Designing a minibinder against riboflavin kinase

The target is riboflavin kinase, with this sequence: MKILKGKVVSGLGNFSYWIEKLQEYYLSKTGMKFFPGTLNIQLDQPYHLPKNVIRLEKEEYGGTVSVSIVPCQIFGRDAFILRTDKNNTESGDHPKTIIEIACNVKLRELYNLKDNDLIEVEIHDVRFI

The starting binder had this sequence: KKREIYAYELEDKNGIKWYRIFTEDEPKEQIEYVKKKKEQFPKKSYEEFIRKIEKLIKELEEQ

In silico complex, binder last:
């Protein structure tokens, strides 16, 4: 189990559009219908993706960007880190010190989060069968 | 108590990879989900998935 600590920040991406457009793919990958938006967390150090990670490949939806999906918990609630390959090679909108968290609720609103609030994210170990 | 998270990957007949995550409370549901989509998968892939899930169910029952 790995715990990431960071602060809430405002992001630059338009992940809400892509979540809404690709909702059925994310539902198929995760079993969760995502609120169209992510919570952005600024970490002190880069988060590096595990070698075995759930993928939405660009070829699956006829697009241009593949996404890695990492199960986690925040506030004791199941959630997922989403990271594009552009961001993972730091040619996108966010560096590896930013993680973007998708959930079935709007986390900012549910937990009344403000920029710079400190939070913890718990990364799940996933057993691929 | 901490929940265990599992994932599986299935490649369908068109080469599209299907991933799904589930918890230790849901292994039988995965059989039903994949059974409903049986014709999308090569026979070997479907049979291997069933074997893996049944093995996992046995492991969980022995805990």
């Amino acid at each position: 189990m790995k715990i990431l600590k960071g602060k809430v920040v405002s992001g630059l991406g338009n992940f809400s559009y892509w979540i809404e457009k690709l909702q059925e793919y994310y539902l198929s990958k995760t079993g969760m219908k995502f609120f169209p938006g992510t919570l952005n967390i600024q970490l002190d150090q880069p988060y590096h993706l595990p070698k075995n990670v759930i993928r939405l490949e660009k070829e699956e939806y006829g697009g241009t960007v593949s996404v890695s999906i990492v199960p986690c918990q925040i506030f004791g609630r199941d959630a997922f880190i989403l990271r594009t390959d552009k961001n993972n090679t730091e040619s996108g909108d966010h560096p590896k010190t930013i993680i973007e968290i998708a959930c079935n609720v709007k986390l900012r609103e549910l937990y009344n989060l403000k920029d710079n609030d400190l939070i913890e994210v718990e990364i799940h170990d996933v057993r691929f069968i | 108590k901490k929940r265990e998270i599992y994932a599986y990957e299935l490649e369908d007949k068109n080469g599209i990879k299907w991933y799904r995550i589930f918890t230790e409370d849901e292994p039988k549901e995965q059989i039903e989900y994949v059974k409903k989509k049986k014709e999308q998968f090569p026979k070997k892939s479907y049979e291997e998935f069933i074997r893996k899930i049944e093995k996992l169910i046995k492991e969980l029952e022995e805990q």

The structures and binding effects below may be plausible, but all were computed and none was measured.

Round 1 put glutamate in place of Tyr6, on the binder's first strand. The starting design had no reliable modelled position on the target, so the tyrosine had no assignable contacts. With this mutation, the binder ended up with worse predicted binding. Its position remained uncertain, leaving no structural explanation.

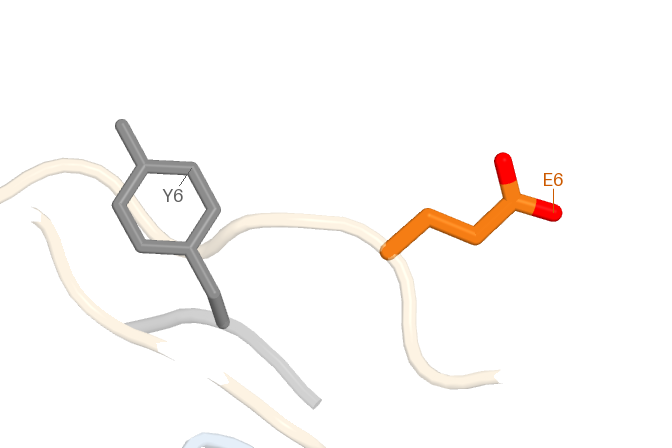
Glutamate in place of Tyr6, with the old binder laid onto the new pose and no target residue near enough to draw; close-ups show old side chains in gray, new ones in orange and target residues in blue. In every panel, a dashed line is a polar contact in that particular model; the text counts only contacts that most of the models share.

Round 2 tried lysine in place of Ala7, the next residue along, whose partners were equally unknown. The mutation impaired computed binding, and the complex stayed unresolved. A long, charged side chain may have needed more room than this spot offered.

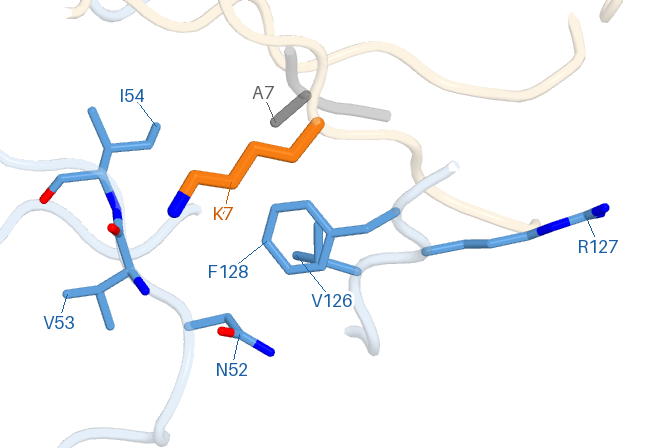
Lysine in place of Ala7, with target Asn52, Val53, Ile54, Val126, Arg127 and Phe128.

Round 3 put histidine in place of Lys17, on the second strand, again with no established contacts. In the prediction, this appeared to be neutral, and the starting design remained the running best. His17 hydrogen bonded to target Lys29 through its backbone, something that requires no particular side chain.

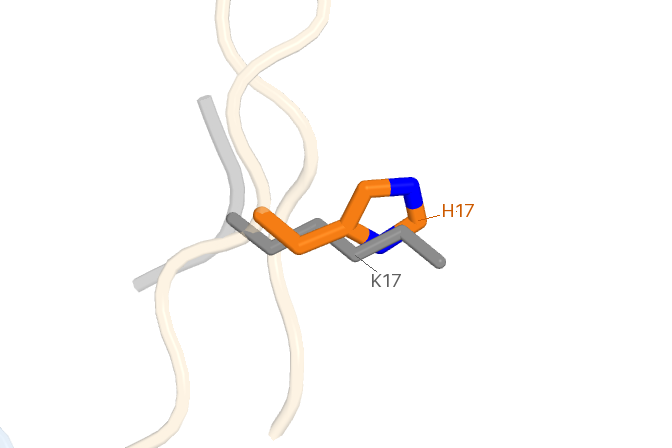
Histidine in place of Lys17, with no target residue close enough to show.

Round 4 tested glutamine in place of Leu56, in the binder's second helix, whose placement against the target was also unsettled. Predicted binding was worse than that of the running best. No dependable contacts emerged, though a polar amide would be a poor substitute if the site needed a hydrophobic group.

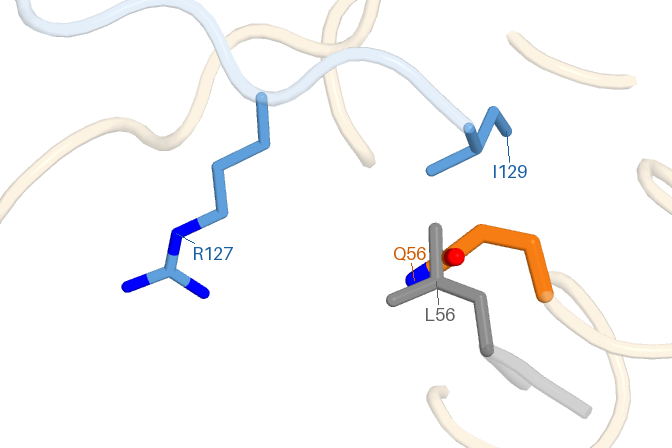
Glutamine in place of Leu56, with target Arg127 and Ile129.

Round 5 put leucine in place of Ile21, a second-strand residue with no known partners. Put simply, the binder was expected to stick more tightly, and this became the running best. The complex now had a credible arrangement, with Leu21 against target Ile54 and Phe80. Leucine branches one carbon farther from the backbone than isoleucine, which probably suited the shape of this hydrophobic patch.

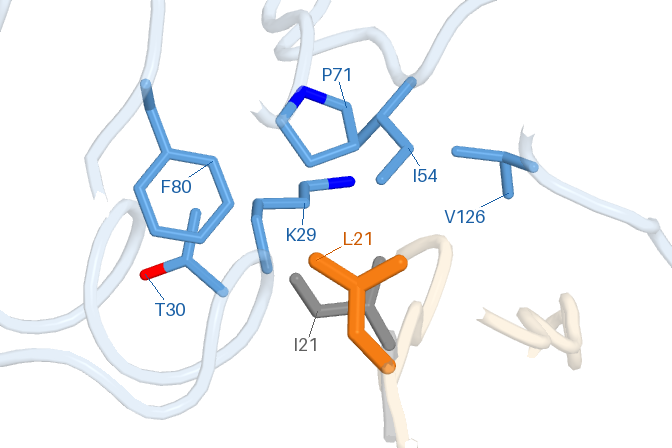
Leucine in place of Ile21, with target Lys29, Thr30, Ile54, Pro71, Phe80 and Val126.

Round 6 combined leucine in place of Ile5 with threonine in place of Tyr19. On the first strand, Ile5 had rested against target His124 and Val126 and made a backbone hydrogen bond with Arg127. On the second, Tyr19 had touched target Lys29, Ile54 and Phe128. The binder ended up with far better predicted binding, and both mutations were carried forward. Leu5 kept the old contacts and added target Pro71. Thr19 stayed against Ile54, gave up Phe128, and hydrogen bonded to Lys29 and the Arg55 backbone. Elsewhere, binder Lys2 gained a salt bridge to target Glu122, binder Trp18 met target Glu60, and binder Arg20 bonded to the target's Ser28 backbone. The whole interface seemed to have adjusted, and neither mutation could be credited alone.

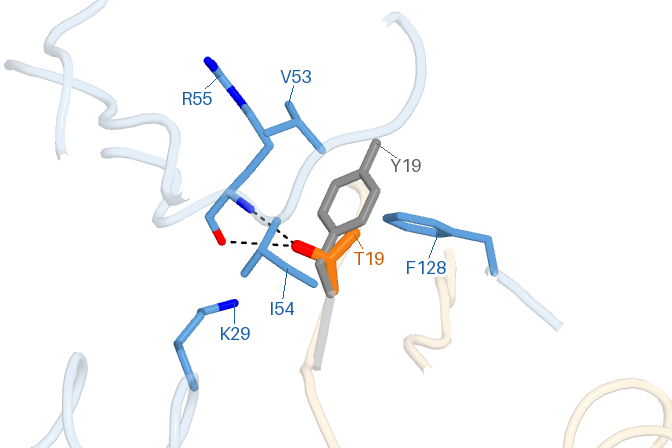
Threonine in place of Tyr19, with the old binder laid onto the new pose, beside target Lys29, Val53, Ile54, Arg55 and Phe128.

Round 7 brought asparagine in place of Glu4, isoleucine in place of Tyr8, and tyrosine back in place of Thr19. Glu4, in a loop, had no lasting target contact, first-strand Tyr8 lay against target Ile129, and Thr19 engaged target Lys29, Ile54 and Arg55. The set improved computed binding and became the running best. Asn4 stayed free, while Ile8 kept the Ile129 contact. Tyr19 lay against Lys29, Ile54 and Phe128 and paired its backbone with that of target Ser28. Nearby, binder Ile16 moved from target Glu59 to Tyr25 and Glu60, and binder Lys17 gained a backbone bond to Lys29, though the Lys2 salt bridge and Trp18's contact with Glu60 were lost. Fuller hydrophobic packing may have helped, but the individual effects were not separated.

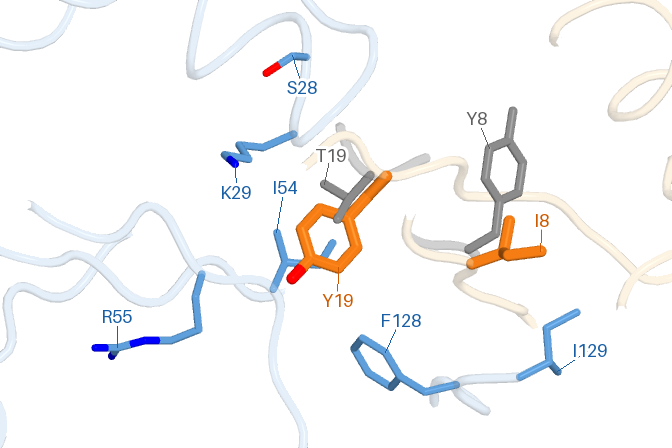
Tyrosine in place of Thr19 and isoleucine in place of Tyr8, with the old binder laid onto the new pose, beside target Ser28, Lys29, Ile54, Arg55, Phe128 and Ile129.

Round 8 paired valine in place of Ala7 with glutamate in place of Lys17. Ala7 had touched target Phe128 and made backbone bonds with Arg127 and Ile129, like a strand in a shared sheet. Lys17 had lain against target Glu60, its backbone bonded to that residue and Lys29. In the model, the pair appeared to compromise binding severely. Val7 kept alanine's contacts and added target Ile54 and Val126, but Glu17 only grazed its partners. Binder Leu5, Ile16 and Tyr19 lost target Pro71, Tyr25 and Phe128, respectively. Valine may have wedged the surfaces apart, or glutamate may have been repelled by Glu60.

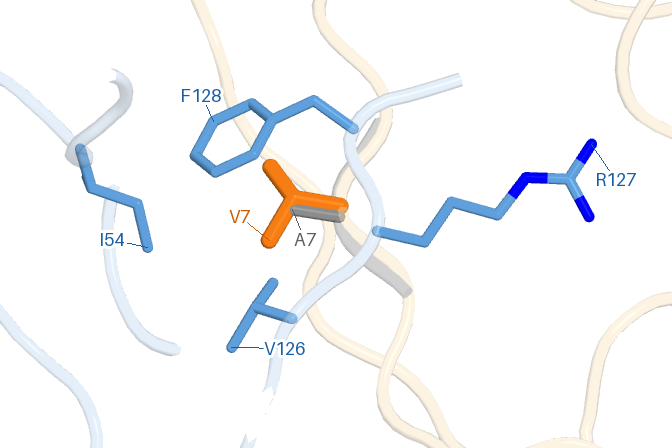
Valine in place of Ala7, with target Ile54, Val126, Arg127 and Phe128.

Round 9 used glutamine in place of Ile16, which had contacted target Tyr25 and Glu60, and asparagine in place of Leu56, which had contacted target Ile129. Predicted binding fell far below that of the running best, and the binder could no longer be placed reliably. Both mutations made a hydrophobic contact polar, so either could have been responsible, although the result echoed glutamine at position 56.

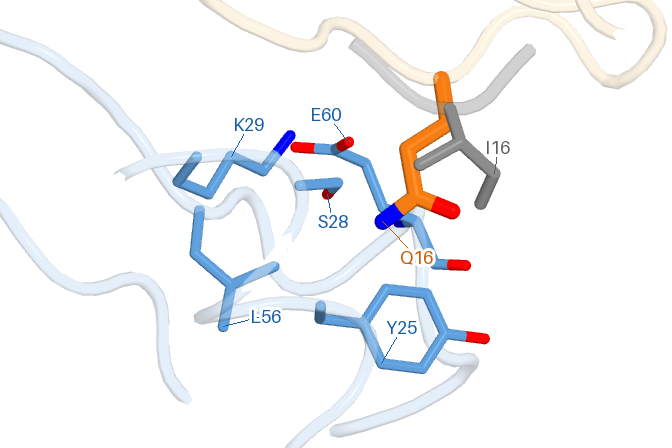
Glutamine in place of Ile16, with the variant laid onto the earlier pose, beside target Tyr25, Ser28, Lys29, Leu56 and Glu60.

Round 10 tested glutamine in place of Tyr19, whose contacts were with target Ser28, Lys29, Ile54 and Phe128. This binder was expected to stick much less tightly. Gln19 kept only Ile54 and found a hydrogen bond to the target's Arg55 backbone. Binder Leu21 gained target Val126, but binder Ile16, Lys17 and Trp18 all lost contacts. The ring probably helped seat the second strand. Threonine had been workable here amid different neighbors, so an aromatic looked favorable in this design without being a universal requirement.

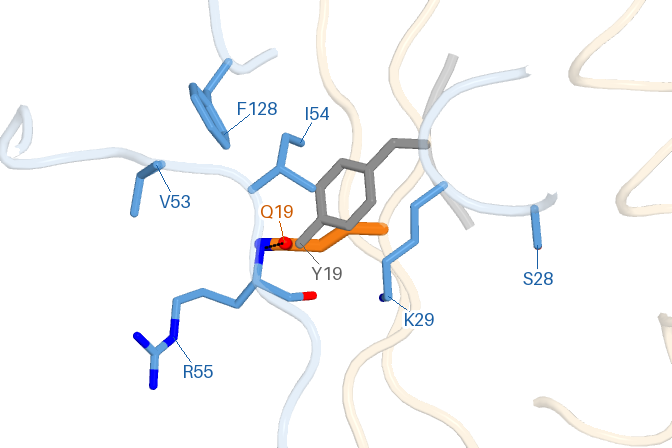
Glutamine in place of Tyr19, with target Ser28, Lys29, Val53, Ile54, Arg55 and Phe128.

Round 11 put alanine in place of Gly15, a second-strand residue that just brushed target Glu60. The binder ended up with better predicted binding, and the mutation was kept. Ala15 was equally peripheral, while binder Arg3 gained a salt bridge to target Asp78 and binder Leu5 lost target Pro71. Local contacts did not explain the gain, but alanine may have stiffened the backbone.

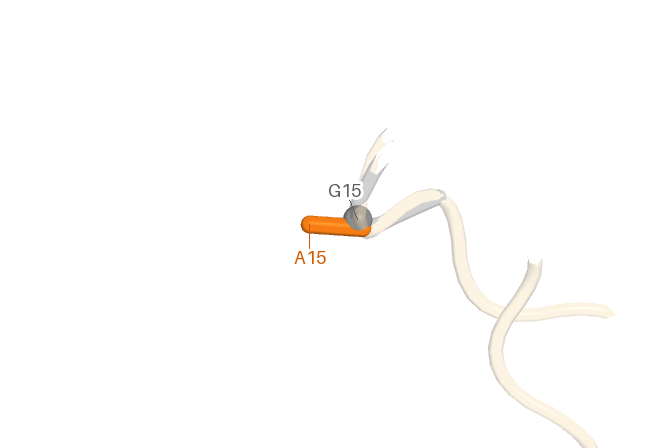
Alanine in place of Gly15, with no target residue within drawing range.

Round 12 combined glycine in place of Ala7, which had joined the target's Arg127 to Ile129 stretch, with tyrosine in place of Ile8, which had touched Ile129. The pair badly impaired computed binding, and no trustworthy arrangement remained. Added flexibility beside added bulk may have upset the strand pairing, though tyrosine had been accommodated in earlier designs.

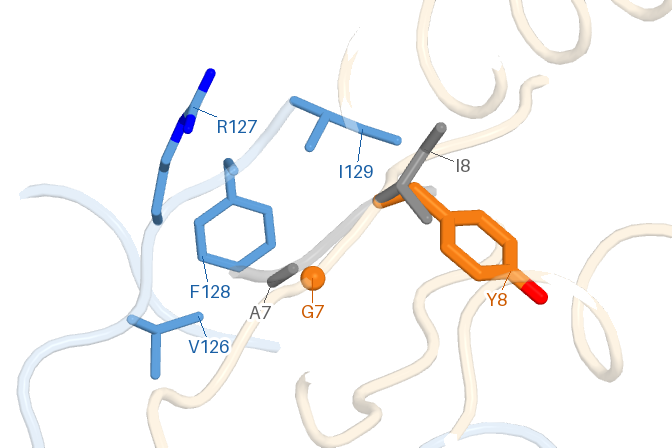
Glycine in place of Ala7 and tyrosine in place of Ile8, with target Val126, Arg127, Phe128 and Ile129.

Round 13 tried histidine in place of Ile16, the residue against target Tyr25 and Glu60. Its predicted effect appeared to be neutral, and isoleucine stayed. His16 preserved both contacts and hydrogen bonded to the Glu60 backbone. The ring seemingly supplied enough packing surface, while the new bond may only have repaid the cost of shedding water.

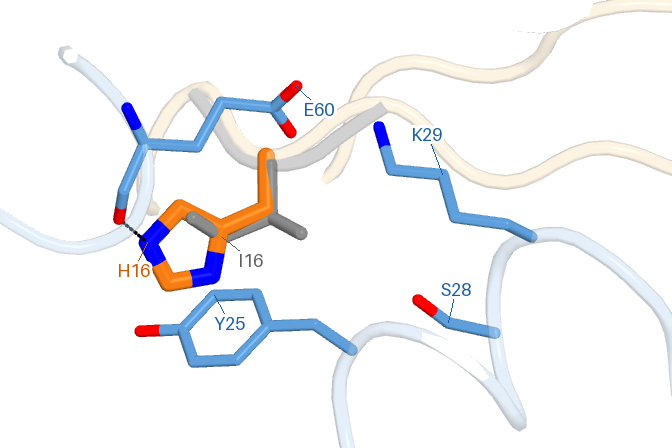
Histidine in place of Ile16, with target Tyr25, Ser28, Lys29 and Glu60.

Round 14 put arginine in place of Ile8, the neighbor of target Ile129. Predicted binding was far worse than that of the running best, and the binder's position became uncertain. A flexible, charged side chain was probably a poor match for a hydrophobic contact that both isoleucine and tyrosine had made.

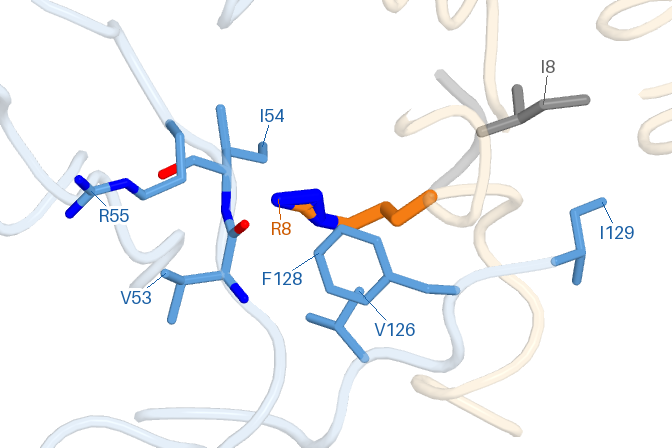
Arginine in place of Ile8, with the variant laid onto the earlier pose, beside target Val53, Ile54, Arg55, Val126, Phe128 and Ile129.

Round 15 introduced serine in place of Arg3, tryptophan in place of Ile8, and phenylalanine in place of Ala15. The old residues had, respectively, formed a salt bridge from a loop to target Asp78, touched target Ile129, and skimmed target Glu60. Put simply, the binder was expected to stick far less tightly. No convincing complex was left to inspect. Serine could not sustain a salt bridge, and either large ring might have crowded its surroundings.

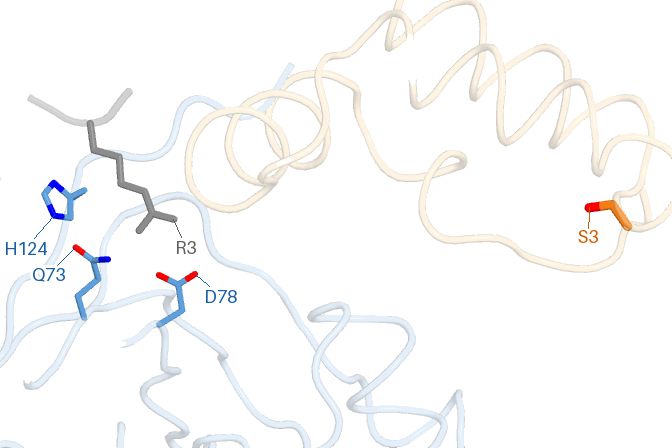
Serine in place of Arg3, with the variant laid onto the earlier pose, beside target Gln73, Asp78 and His124.

Round 16 restored glutamate in place of Asn4, isoleucine in place of Leu5, and tyrosine in place of Ile8. Asn4 had no regular partner, Leu5 had touched target Val126 and paired with the Arg127 backbone, and Ile8 had touched target Ile129. The binder ended up with much worse predicted binding. Yet Ile5 added target Pro71, His124 and a backbone bond with Asp125, Glu4 brushed Asp125 and Arg127, and Tyr8 kept Ile129. Binder Phe22 also reached Ile129, while binder Leu56 lost it and binder Leu21 lost Pro71. Those losses may have outweighed the additions, but no single mutation could be blamed.

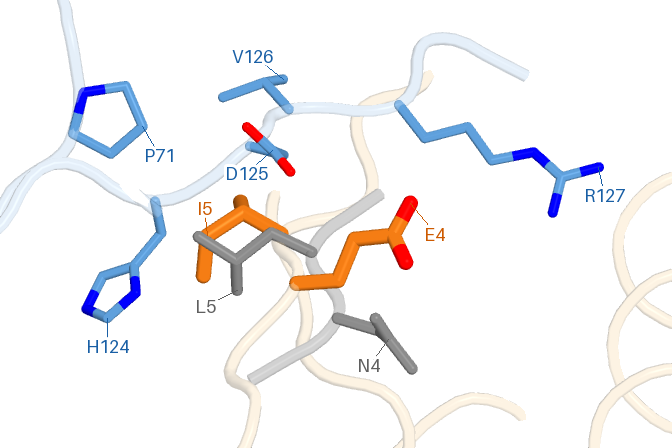
Isoleucine in place of Leu5 and glutamate in place of Asn4, with target Pro71, His124, Asp125, Val126 and Arg127.

Round 17 tested only glycine in place of Ala7, whose partners were target Arg127, Phe128 and Ile129. The mutation sharply impaired computed binding. Gly7 retained the backbone bonds but lost Phe128, and the binder's Arg3 salt bridge and Ile16 contact with target Glu60 vanished too. Alanine's methyl group probably filled a small space and steadied the strand. Together with the lysine and valine variants, this suggested a narrow size preference.

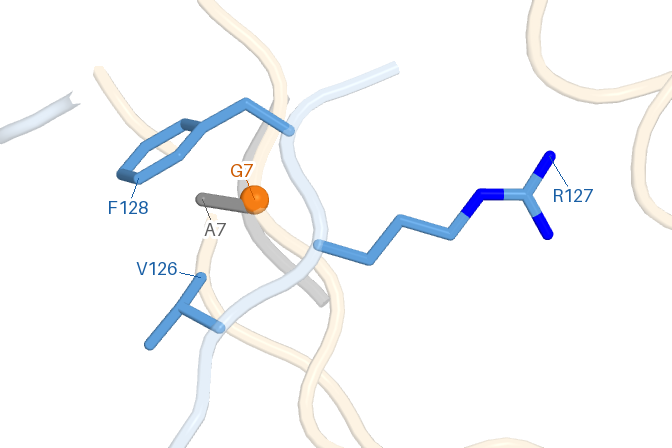
Glycine in place of Ala7, with target Val126, Arg127 and Phe128.

Round 18 paired alanine in place of Leu5, which had engaged target Val126 and Arg127, with isoleucine in place of Ala15, at the fringe of target Glu60. In the prediction, these appeared to compromise binding heavily. Ala5 kept its partners and added a backbone bond with target Asp125, and binder Glu9 paired with the target's Ile129 backbone. Ile15 had no persistent contact, however, and binder Ile16, Lys17 and Trp18 lost their links to target Tyr25, Glu60 and Ser28, respectively. Longer pairing along the first strand apparently could not offset a loosened second strand, whichever mutation caused it.

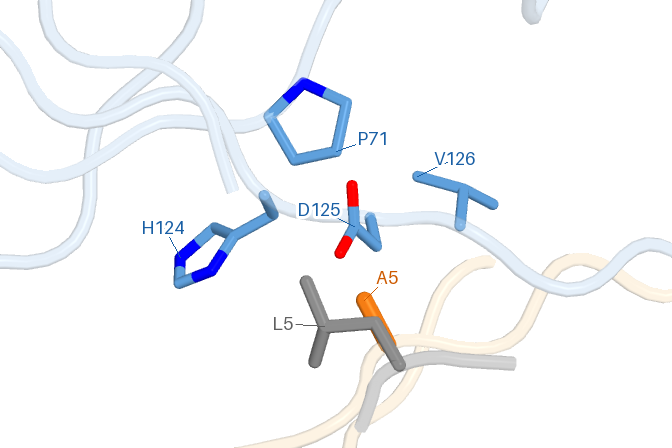
Alanine in place of Leu5, with target Pro71, His124, Asp125 and Val126.

Round 19 put tryptophan in place of Leu56, on the helix against target Ile129. Predicted binding was far worse than that of the running best. Trp56 still touched Ile129, binder Phe22 joined it, and binder Leu5 regained target Pro71. But binder Lys52 lost both its packing and its hydrogen bond with Ile129, and the Arg3 salt bridge disappeared. The large ring probably displaced the helix, suggesting that size mattered here as well as hydrophobicity.

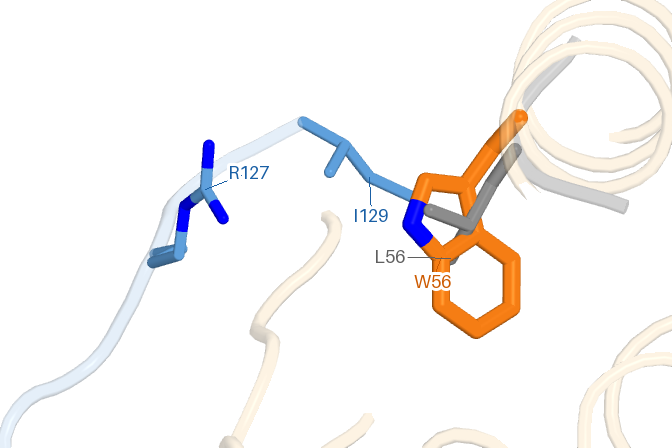
Tryptophan in place of Leu56, with target Arg127 and Ile129.

The best design overall came from round 11, with a confidently modelled interface and far better predicted binding than the start. It carried Asn4, Leu5, Ile8, Ala15 and Leu21, and its sequence was: KKRNLYAIELEDKNAIKWYRLFTEDEPKEQIEYVKKKKEQFPKKSYEEFIRKIEKLIKELEEQ

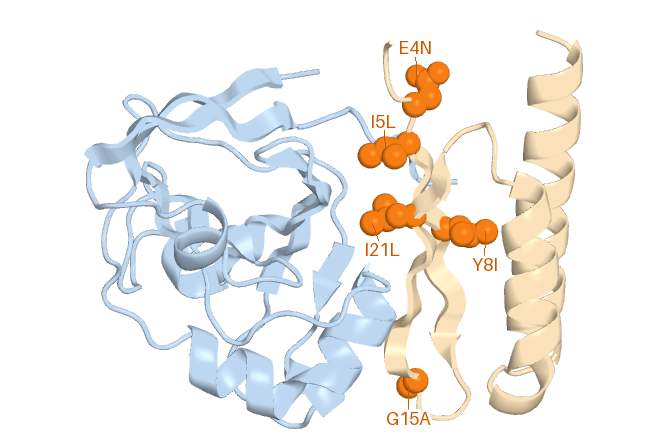
The whole final complex, with the target in pale blue, the binder in pale orange, and side chains that differ from the start as orange spheres.

For this target, the predictions favored a binder strand paired with the backbone of Arg127 and Ile129. Along it, they favored leucine at position 5 against target Val126, alanine at 7 against Phe128, and isoleucine at 8 against Ile129, though only alanine and isoleucine were tested by single mutations. On the second strand, they favored leucine at 21 against target Ile54, Pro71 and Phe80, and tyrosine at 19 across Lys29, Ile54 and Phe128. Position 16 accepted isoleucine or histidine against target Tyr25 and Glu60, and alanine did best at 15. In the helix, the preference was for leucine at 56, with binder Lys52 also holding target Ile129. Salt bridges from binder Arg3 to target Asp78 and binder Glu59 to target Arg127 completed the model, though neither was tested alone.

The predictions argued against glycine or a long side chain at binder position 7, arginine at 8, glutamine at 19, and polar or oversized residues at 56. Extra contacts at a mutated site were a poor guide by themselves, since the favored designs kept both strands and the helix seated together.